User: How can a binder cover a surface where charged side chains sit beside exposed tryptophans, needing both ionic partners and nonpolar cover? The target is the C2 domain of human Ras GTPase-activating protein 4B, and the design is a 93-residue minibinder.

Target sequence: VQGEIHLRLEVWPGARACRLRCSVLEARDLAPKDRNGTSDPFVRVRYKGRTRETSIVKKSCYPRWNETFEFELQEGAMEALCVEAWDWDLVSRNDFLGKVVIDVQRLRVVQQEEGWF

Starting binder: GRFTEEEKKRIYEEMKEDLLENGRRAHLFENDNGISFIVSARIYDGYLYVIVEEESEKGDFTRLEVFEEPEEAVENDEILKELVDKIDKVINQ

The two are predicted to dock like this:
Amino acid sequence: VQGEIHLRLEVWPGARACRLRCSVLEARDLAPKDRNGTSDPFVRVRYKGRTRETSIVKKSCYPRWNETFEFELQEGAMEALCVEAWDWDLVSRNDFLGKVVIDVQRLRVVQQEEGWF
Amino acid sequence: GRFTEEEKKRIYEEMKEDLLENGRRAHLFENDNGISFIVSARIYDGYLYVIVEEESEKGDFTRLEVFEEPEEAVENDEILKELVDKIDKVINQ
């Protein structure tokens, strides 16, 4: 998988449960689409049956989204936050660009993490 | 279609919220056979796109339908309700 995604991840206590904030800031070195060398990337963020998506950045392998999504954390044995990069394509299907799986239990301990994944 | 009227109303309201707040929410659905789908709605290049994808066990997605409307459709309740009916037919054939 080519490319990296810049995420800021935060966990803090809320009124009823801890909250998770996932900021999808940007990506770099995303693979261009094989067919025409064009990439229109967006990011899909998934947590326990809930999914959010960024806007699409046209014709870029270095997109900047600066979008933030919040989730209410649920108690469970295994919790993962999945961050997937996709290339938008109306003619065929979206092409998968890469996936980052974040262990939410680890994130609960460190409470804040920012970096390239 | 197998969605109840309550489910159709919920889907309509969630789709409208996504479009109204400039957010994009891909909604996970599971039909009676245990097959998972993601439905997303977004504005792109002047059009409203509603996409239904089937999720494989490996996490890949197969695009089943792409519904395209002019972007002004986001403010047309009849078009949005028709889209929900179309989603139901795709997911629950």

Advisor: All structures and binding effects here are computed, and none is measured. The starting binder lays its strands across the site, pairing backbone with target Thr51 and Glu53. Its acids meet target Arg44, Arg46 and Lys58, while nonpolar side chains cover target Trp86 and Trp88. Each round makes replacements in the best binder so far, the parent sequence.

User: What does Arg24→Gly + Ile38→Leu + Tyr44→Val do?

Advisor: It is disfavored by the calculation. In the parent sequence, Arg24 forms a salt bridge with target Glu67, Ile38 rests against target Arg44, and Tyr44 covers target Ile56, Lys58 and Trp88. Glycine and valine probably give up reach, but the variant has no reliable placement, so its contacts are unknown.

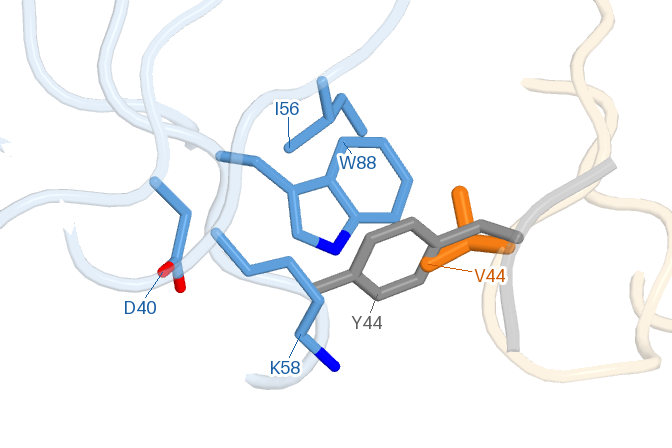
Binder Tyr44→Val is shown with the old side chain gray, the new one orange, and target Ile56, Lys58 and Trp88 blue. These views use one predicted model apiece and draw its polar contacts as dashes; the text follows the consensus of the predictions, so the two can differ.

User: And Glu55→Phe?

Advisor: This replacement is predicted to weaken binding. Glu55, on the binder's third strand, pairs with target Arg46. No dependable complex emerges, but losing that charge partner is a plausible cause.

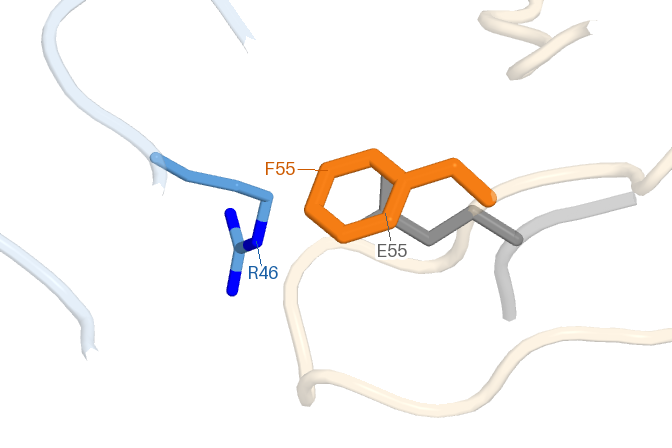
Binder Glu55→Phe appears beside target Arg46.

User: What about Ala26→Tyr?

Advisor: The calculation strongly disfavors it. Ala26, on the binder's first strand, shares a backbone hydrogen bond with target Thr51 and nestles against target Glu53. A large ring may force the strands apart, though the variant's position is uncertain.

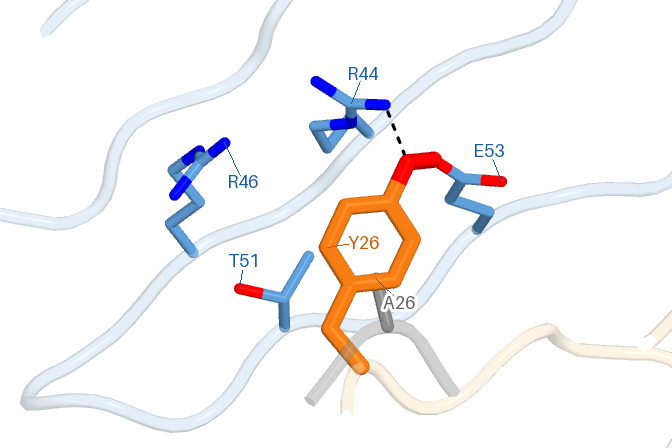
Binder Ala26→Tyr is shown with target Arg44, Arg46, Thr51 and Glu53.

User: How does Arg24→Phe + Glu53→Thr + Phe61→Tyr fare?

Advisor: It is predicted to be very damaging. The binder loses the charges that pair with target Glu67 and Arg44, and adds a hydroxyl to the ring touching target Trp86. The modelled arrangement is unreliable, and the blame cannot be divided.

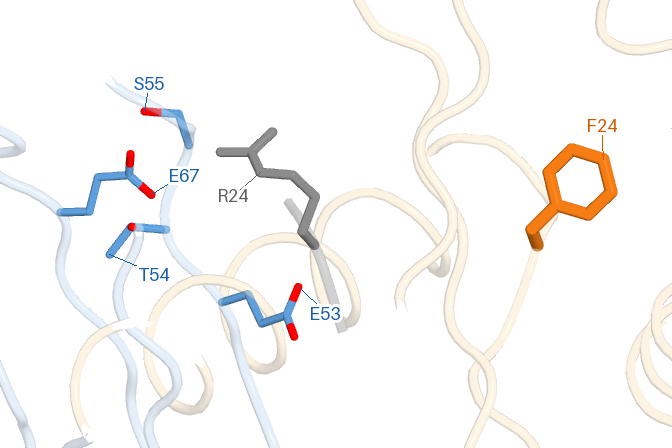
Binder Arg24→Phe is overlaid on the parent pose near target Glu53, Ser55 and Glu67.

User: And Arg24→Gln + Phe61→Lys?

Advisor: Binding is predicted to weaken greatly. Glutamine cannot keep the salt bridge to target Glu67, and lysine brings charge where a ring meets target Trp86. Either could matter, and there is no trustworthy complex to consult.

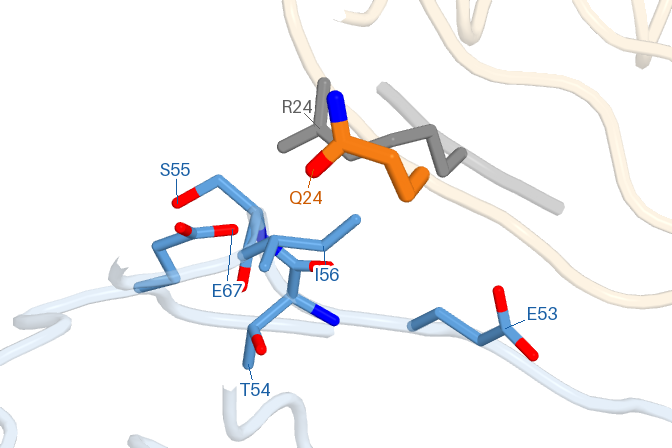
Binder Arg24→Gln appears with target Glu53, Ser55 and Glu67.

User: What happens with Arg24→Thr + Glu55→Asp?

Advisor: The calculation disfavors the pair. Threonine offers target Glu67 no charge, while aspartate stays acidic but may fall short of target Arg46. This is inference, since the binder's placement is unsettled.

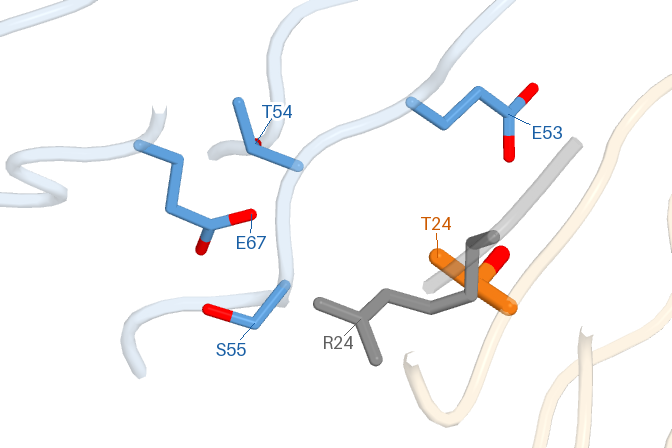
Binder Arg24→Thr is drawn with target Glu53, Ser55 and Glu67.

User: What of Tyr44→Leu + Asp45→His + Glu55→Tyr?

Advisor: This round is predicted to be severely damaging. It removes the acids facing target Lys58 and Arg46, along with a ring beside target Trp88. Those losses may compound, although the new contacts cannot be assigned.

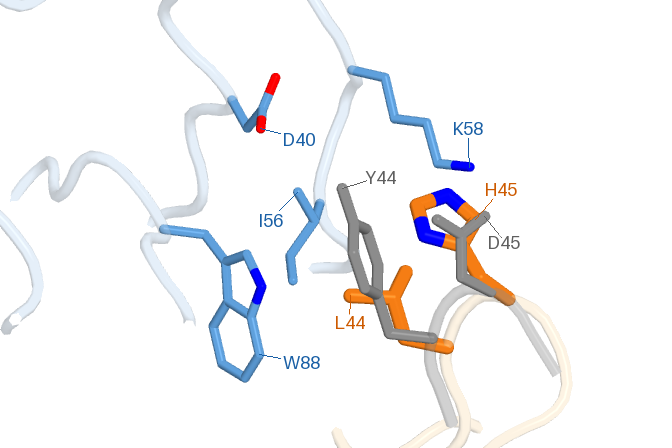
Binder Tyr44→Leu + Asp45→His is overlaid on the parent pose near target Ile56, Lys58 and Trp88.

User: And Ala26→Leu + Tyr49→Phe + Glu55→Gln?

Advisor: Weaker binding is predicted. Leucine may crowd target Thr51, glutamine drops the charge facing target Arg46, and the ring against target Trp88 and Leu90 loses its hydroxyl. The geometry is too uncertain to single out a cause.

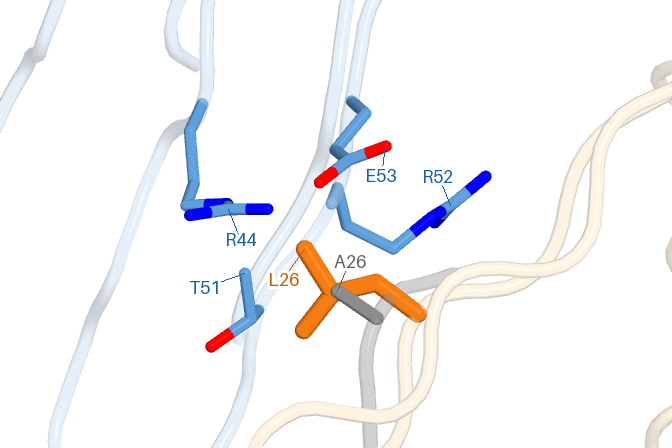
Binder Ala26→Leu is overlaid on the parent pose near target Thr51 and Glu53.

User: How about Phe61→Trp + Arg63→Tyr?

Advisor: It is disfavored by the calculation. On the binder's fourth strand, Arg63 hydrogen-bonds to target Asn94 and the backbone of target Asp89 and Ser92. Tyrosine probably cannot reproduce that network, and tryptophan may fit poorly against target Trp86. No clear binding arrangement results.

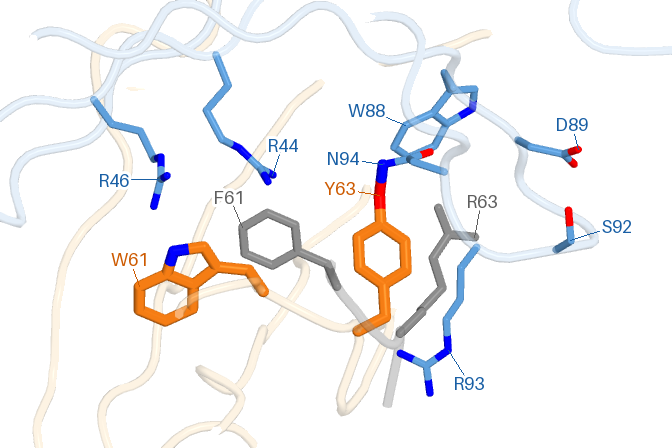
Binder Phe61→Trp + Arg63→Tyr appears with target Arg44, Asp89, Ser92 and Asn94.

User: What does Arg24→Met + Glu53→Pro + Phe61→Asn give?

Advisor: A large loss of binding is predicted. Target Glu67 and Arg44 lose their charge partners, and target Trp86 its aromatic neighbor. Proline, lacking a backbone amide hydrogen, may also disturb the binder's sheet, though no firm model shows this.

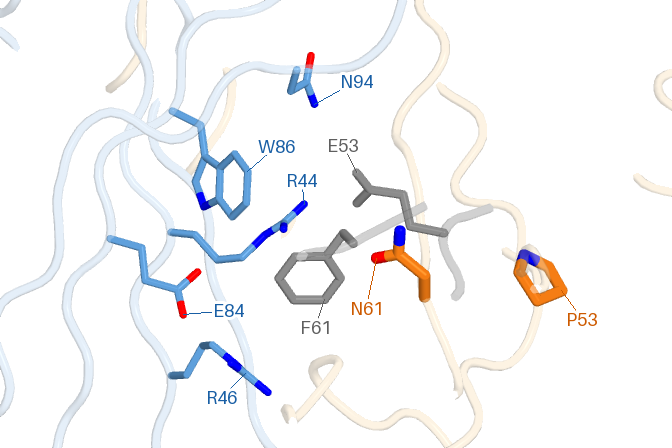
Binder Glu53→Pro + Phe61→Asn is overlaid on the parent pose near target Arg44, Arg46 and Trp86.

User: And Tyr44→Asp alone?

Advisor: That replacement is predicted to be damaging. An acid might attract target Lys58, but aspartate offers little cover for target Ile56 and Trp88. The ring's packing seems to matter, although the variant cannot be placed reliably.

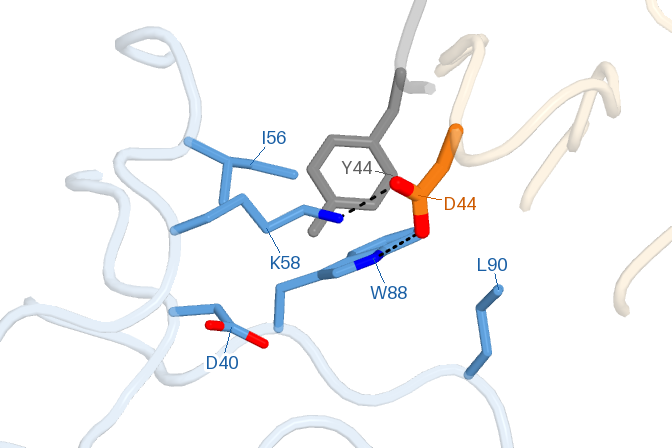
Binder Tyr44→Asp is shown with target Ile56, Lys58 and Trp88.

User: What about Ala26→Leu + Ile51→Ser + Arg63→Ala?

Advisor: The calculation heavily disfavors it, so the starting binder remains the parent sequence. Binder Ile51 lies against target Trp88, and binder Arg63 holds the adjoining target loop. Shortening both while enlarging position 26 may spoil the fit, but the new contacts are unresolved.

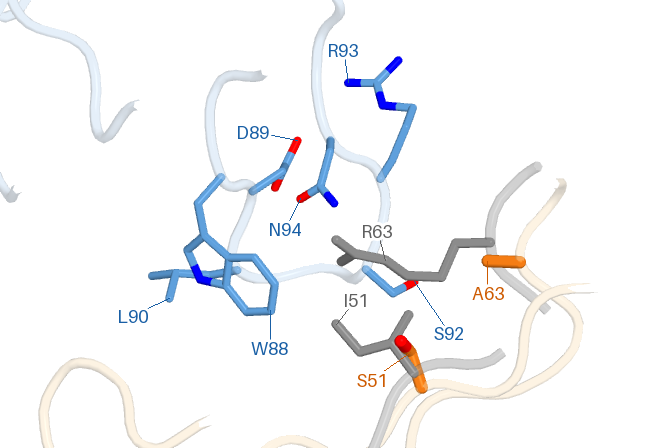
Binder Ile51→Ser + Arg63→Ala appears with target Trp88, Asp89, Ser92 and Asn94.

User: And Arg24→Lys?

Advisor: It is predicted to strengthen binding and enters the parent sequence. Lysine keeps the salt bridge to target Glu67 and the contact with target Ser55. It also lies against target Glu53 and Thr54, while the backbone hydrogen bond to that glutamate disappears. A slimmer positive side chain may fit better here.

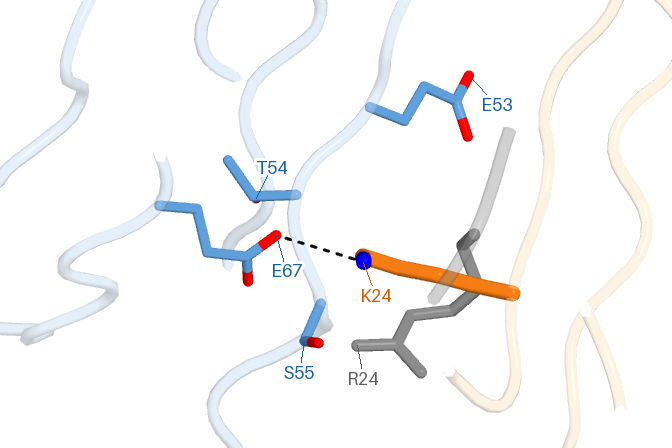
Binder Arg24→Lys is shown near target Glu53, Thr54, Ser55 and Glu67, with the old binder overlaid on the new pose.

User: How does Leu28→Tyr + Asp45→Thr + Phe61→Tyr compare?

Advisor: It is strongly disfavored by the calculation. Binder Leu28 touches target Gly49, where tyrosine may be too bulky. Threonine forfeits the salt bridge to target Lys58, and the ring by target Trp86 becomes more polar. No convincing complex separates these effects.

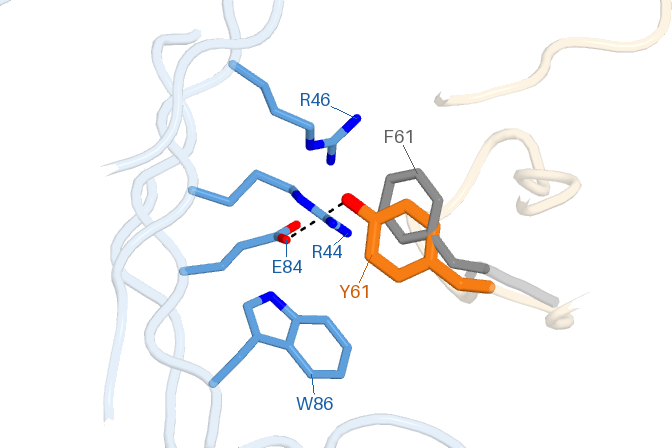
Binder Phe61→Tyr is drawn with target Arg44, Arg46, Glu84 and Trp86.

User: What does Phe29→Leu do?

Advisor: Much weaker binding is predicted. Contacts do not explain it: binder Phe29 has no persistent target partner, and the variant's placement is uncertain. The ring might support the binder's own fold.

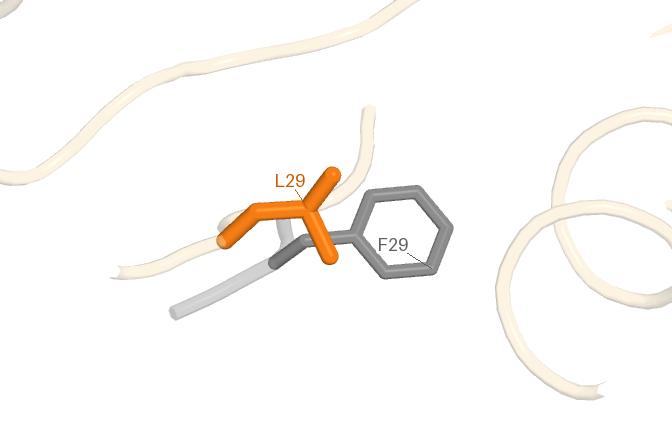
Binder Phe29→Leu is shown with no target residue close enough to draw.

User: And Tyr44→Glu + Tyr49→Trp?

Advisor: The pair is predicted to be damaging. Binder Glu44 gains a salt bridge to target Lys58 and still touches target Ile56, but loses target Trp88. Binder Trp49 keeps the contacts with target Trp88 and Leu90. As with aspartate at 44, charge may not repay lost ring packing, though the tryptophan could also contribute.

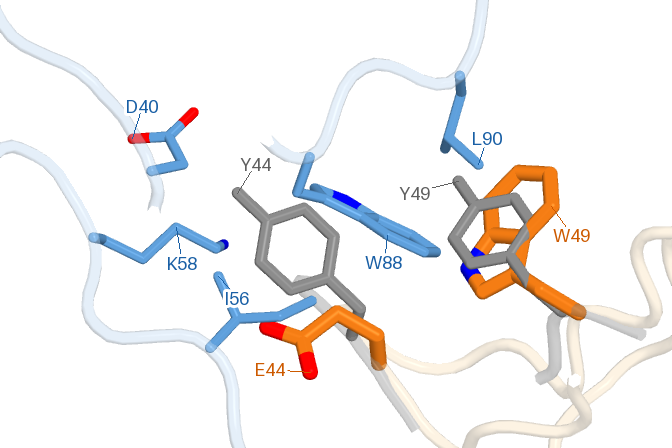
Binder Tyr44→Glu + Tyr49→Trp appears with target Ile56, Lys58, Trp88 and Leu90.

User: What about Ala26→Ser + Tyr44→Trp + Asp45→Trp?

Advisor: The calculation sharply disfavors this round. Serine adds polarity beside target Glu53, and the adjacent tryptophans may crowd target Ile56 and Lys58 while removing that lysine's acidic partner. The new geometry remains undetermined.

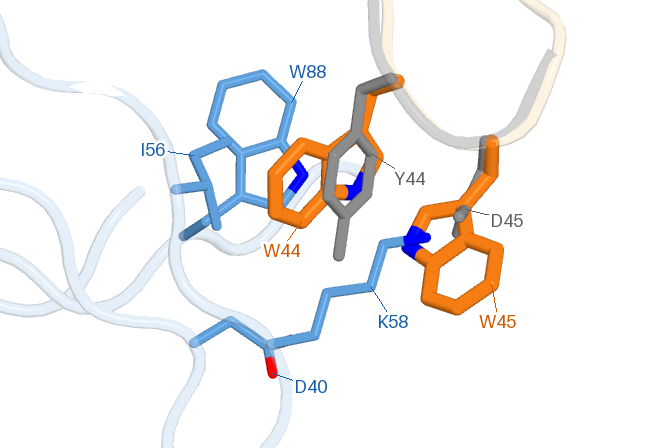
Binder Tyr44→Trp + Asp45→Trp is overlaid on the parent pose near target Ile56, Lys58 and Trp88.

User: How about Leu28→Glu + Tyr47→Ser?

Advisor: This is predicted to be advantageous, and both replacements join Lys24 in the parent sequence. Binder Glu28 still touches target Gly49, adding a salt bridge to target Arg46 and a hydrogen bond to target Thr51. Binder Tyr44 also gains a hydrogen bond to target Asp40. Position 47 has no lasting target contact before or after, so Glu28 is the likelier cause, though it is not tested alone.

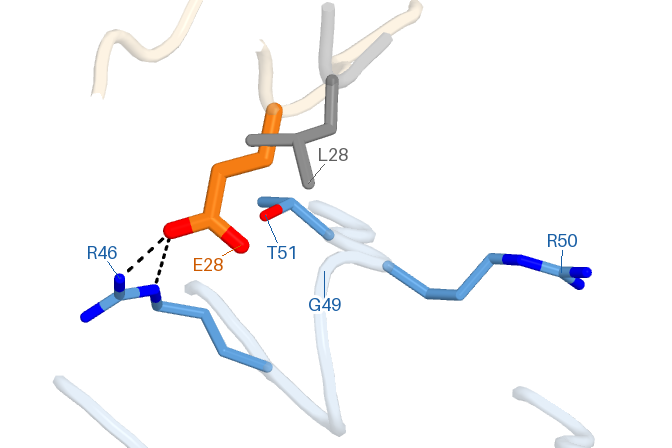
Binder Leu28→Glu is shown with target Arg46, Gly49 and Thr51.

User: And His27→Leu + Asp45→Glu + Phe61→Met?

Advisor: Binding is predicted to strengthen greatly, and all three are carried forward. Binder Glu45 keeps the salt bridge to target Lys58. Binder Met61 stays against target Trp86 but drops phenylalanine's contact with target Arg46, and neither residue at 27 steadily touches the target.

Elsewhere, binder Ser40 gains hydrogen bonds to target Arg44 and Glu53, while binder Arg25 approaches the similarly charged target Arg52. Binder Tyr44 loses its bond to target Asp40, and binder Tyr49 leaves target Trp88. The sheet may settle more comfortably, but these mixed changes neither explain the size of the gain nor credit any one replacement.

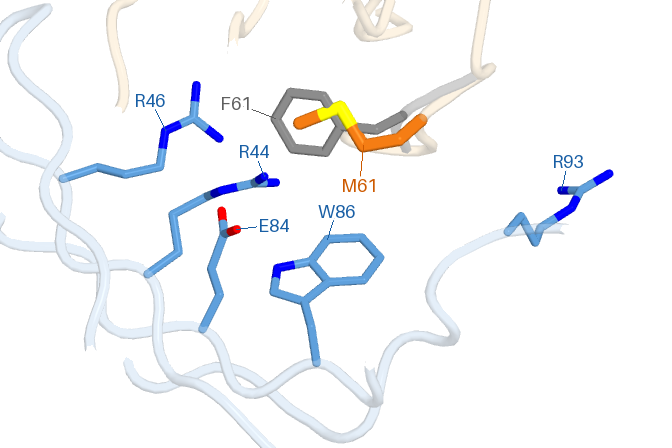
Binder Phe61→Met appears with target Arg44, Arg46, Glu84 and Trp86.

User: Which design comes out best, and what does this target want?

Advisor: The calculation favors Arg24→Lys + His27→Leu + Leu28→Glu + Asp45→Glu + Tyr47→Ser + Phe61→Met by a wide margin over the start, with a confidently modelled interface.

Final binder: GRFTEEEKKRIYEEMKEDLLENGKRALEFENDNGISFIVSARIYEGSLYVIVEEESEKGDMTRLEVFEEPEEAVENDEILKELVDKIDKVINQ

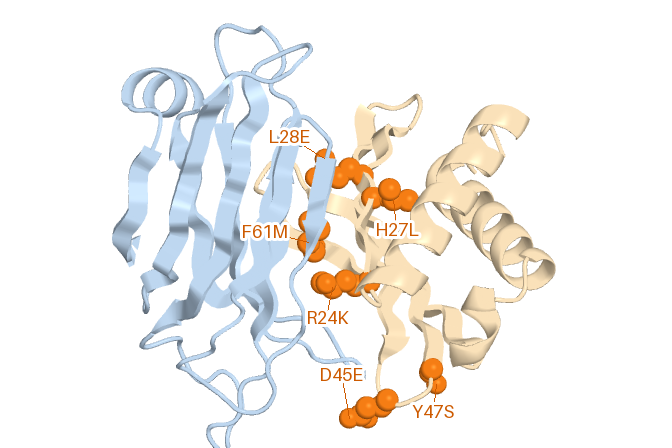
The whole final complex shows the target in pale blue and the binder in pale orange, with side chains that differ from the start as orange spheres.

The predictions favor matched charges around nonpolar packing. Binder Glu28 and Glu55 meet target Arg46, binder Glu53 meets target Arg44, and binder Glu45 meets target Lys58. Binder Lys24 and Arg42 pair with target Glu67 and Glu53, respectively.

For packing, they favor binder Tyr44 and Ile51 over target Trp88, binder Tyr49 against target Leu90, and a nonpolar side chain such as Met61 against target Trp86. On the binder, a small Ala26 allows close approach, Ser40 supplies hydrogen bonds, and Arg63 holds the target's loop backbone. Ser40 and Arg42 are never varied, so their roles rest on modelled contacts alone.

The single replacements argue against a bulky ring at binder position 26, swapping Glu55 for a nonpolar ring, trading Tyr44 for a short acid, or shrinking Phe29. Less directly, the combined rounds argue against removing the binder's charges at 24, 45, 53 and 63, or making position 61 polar.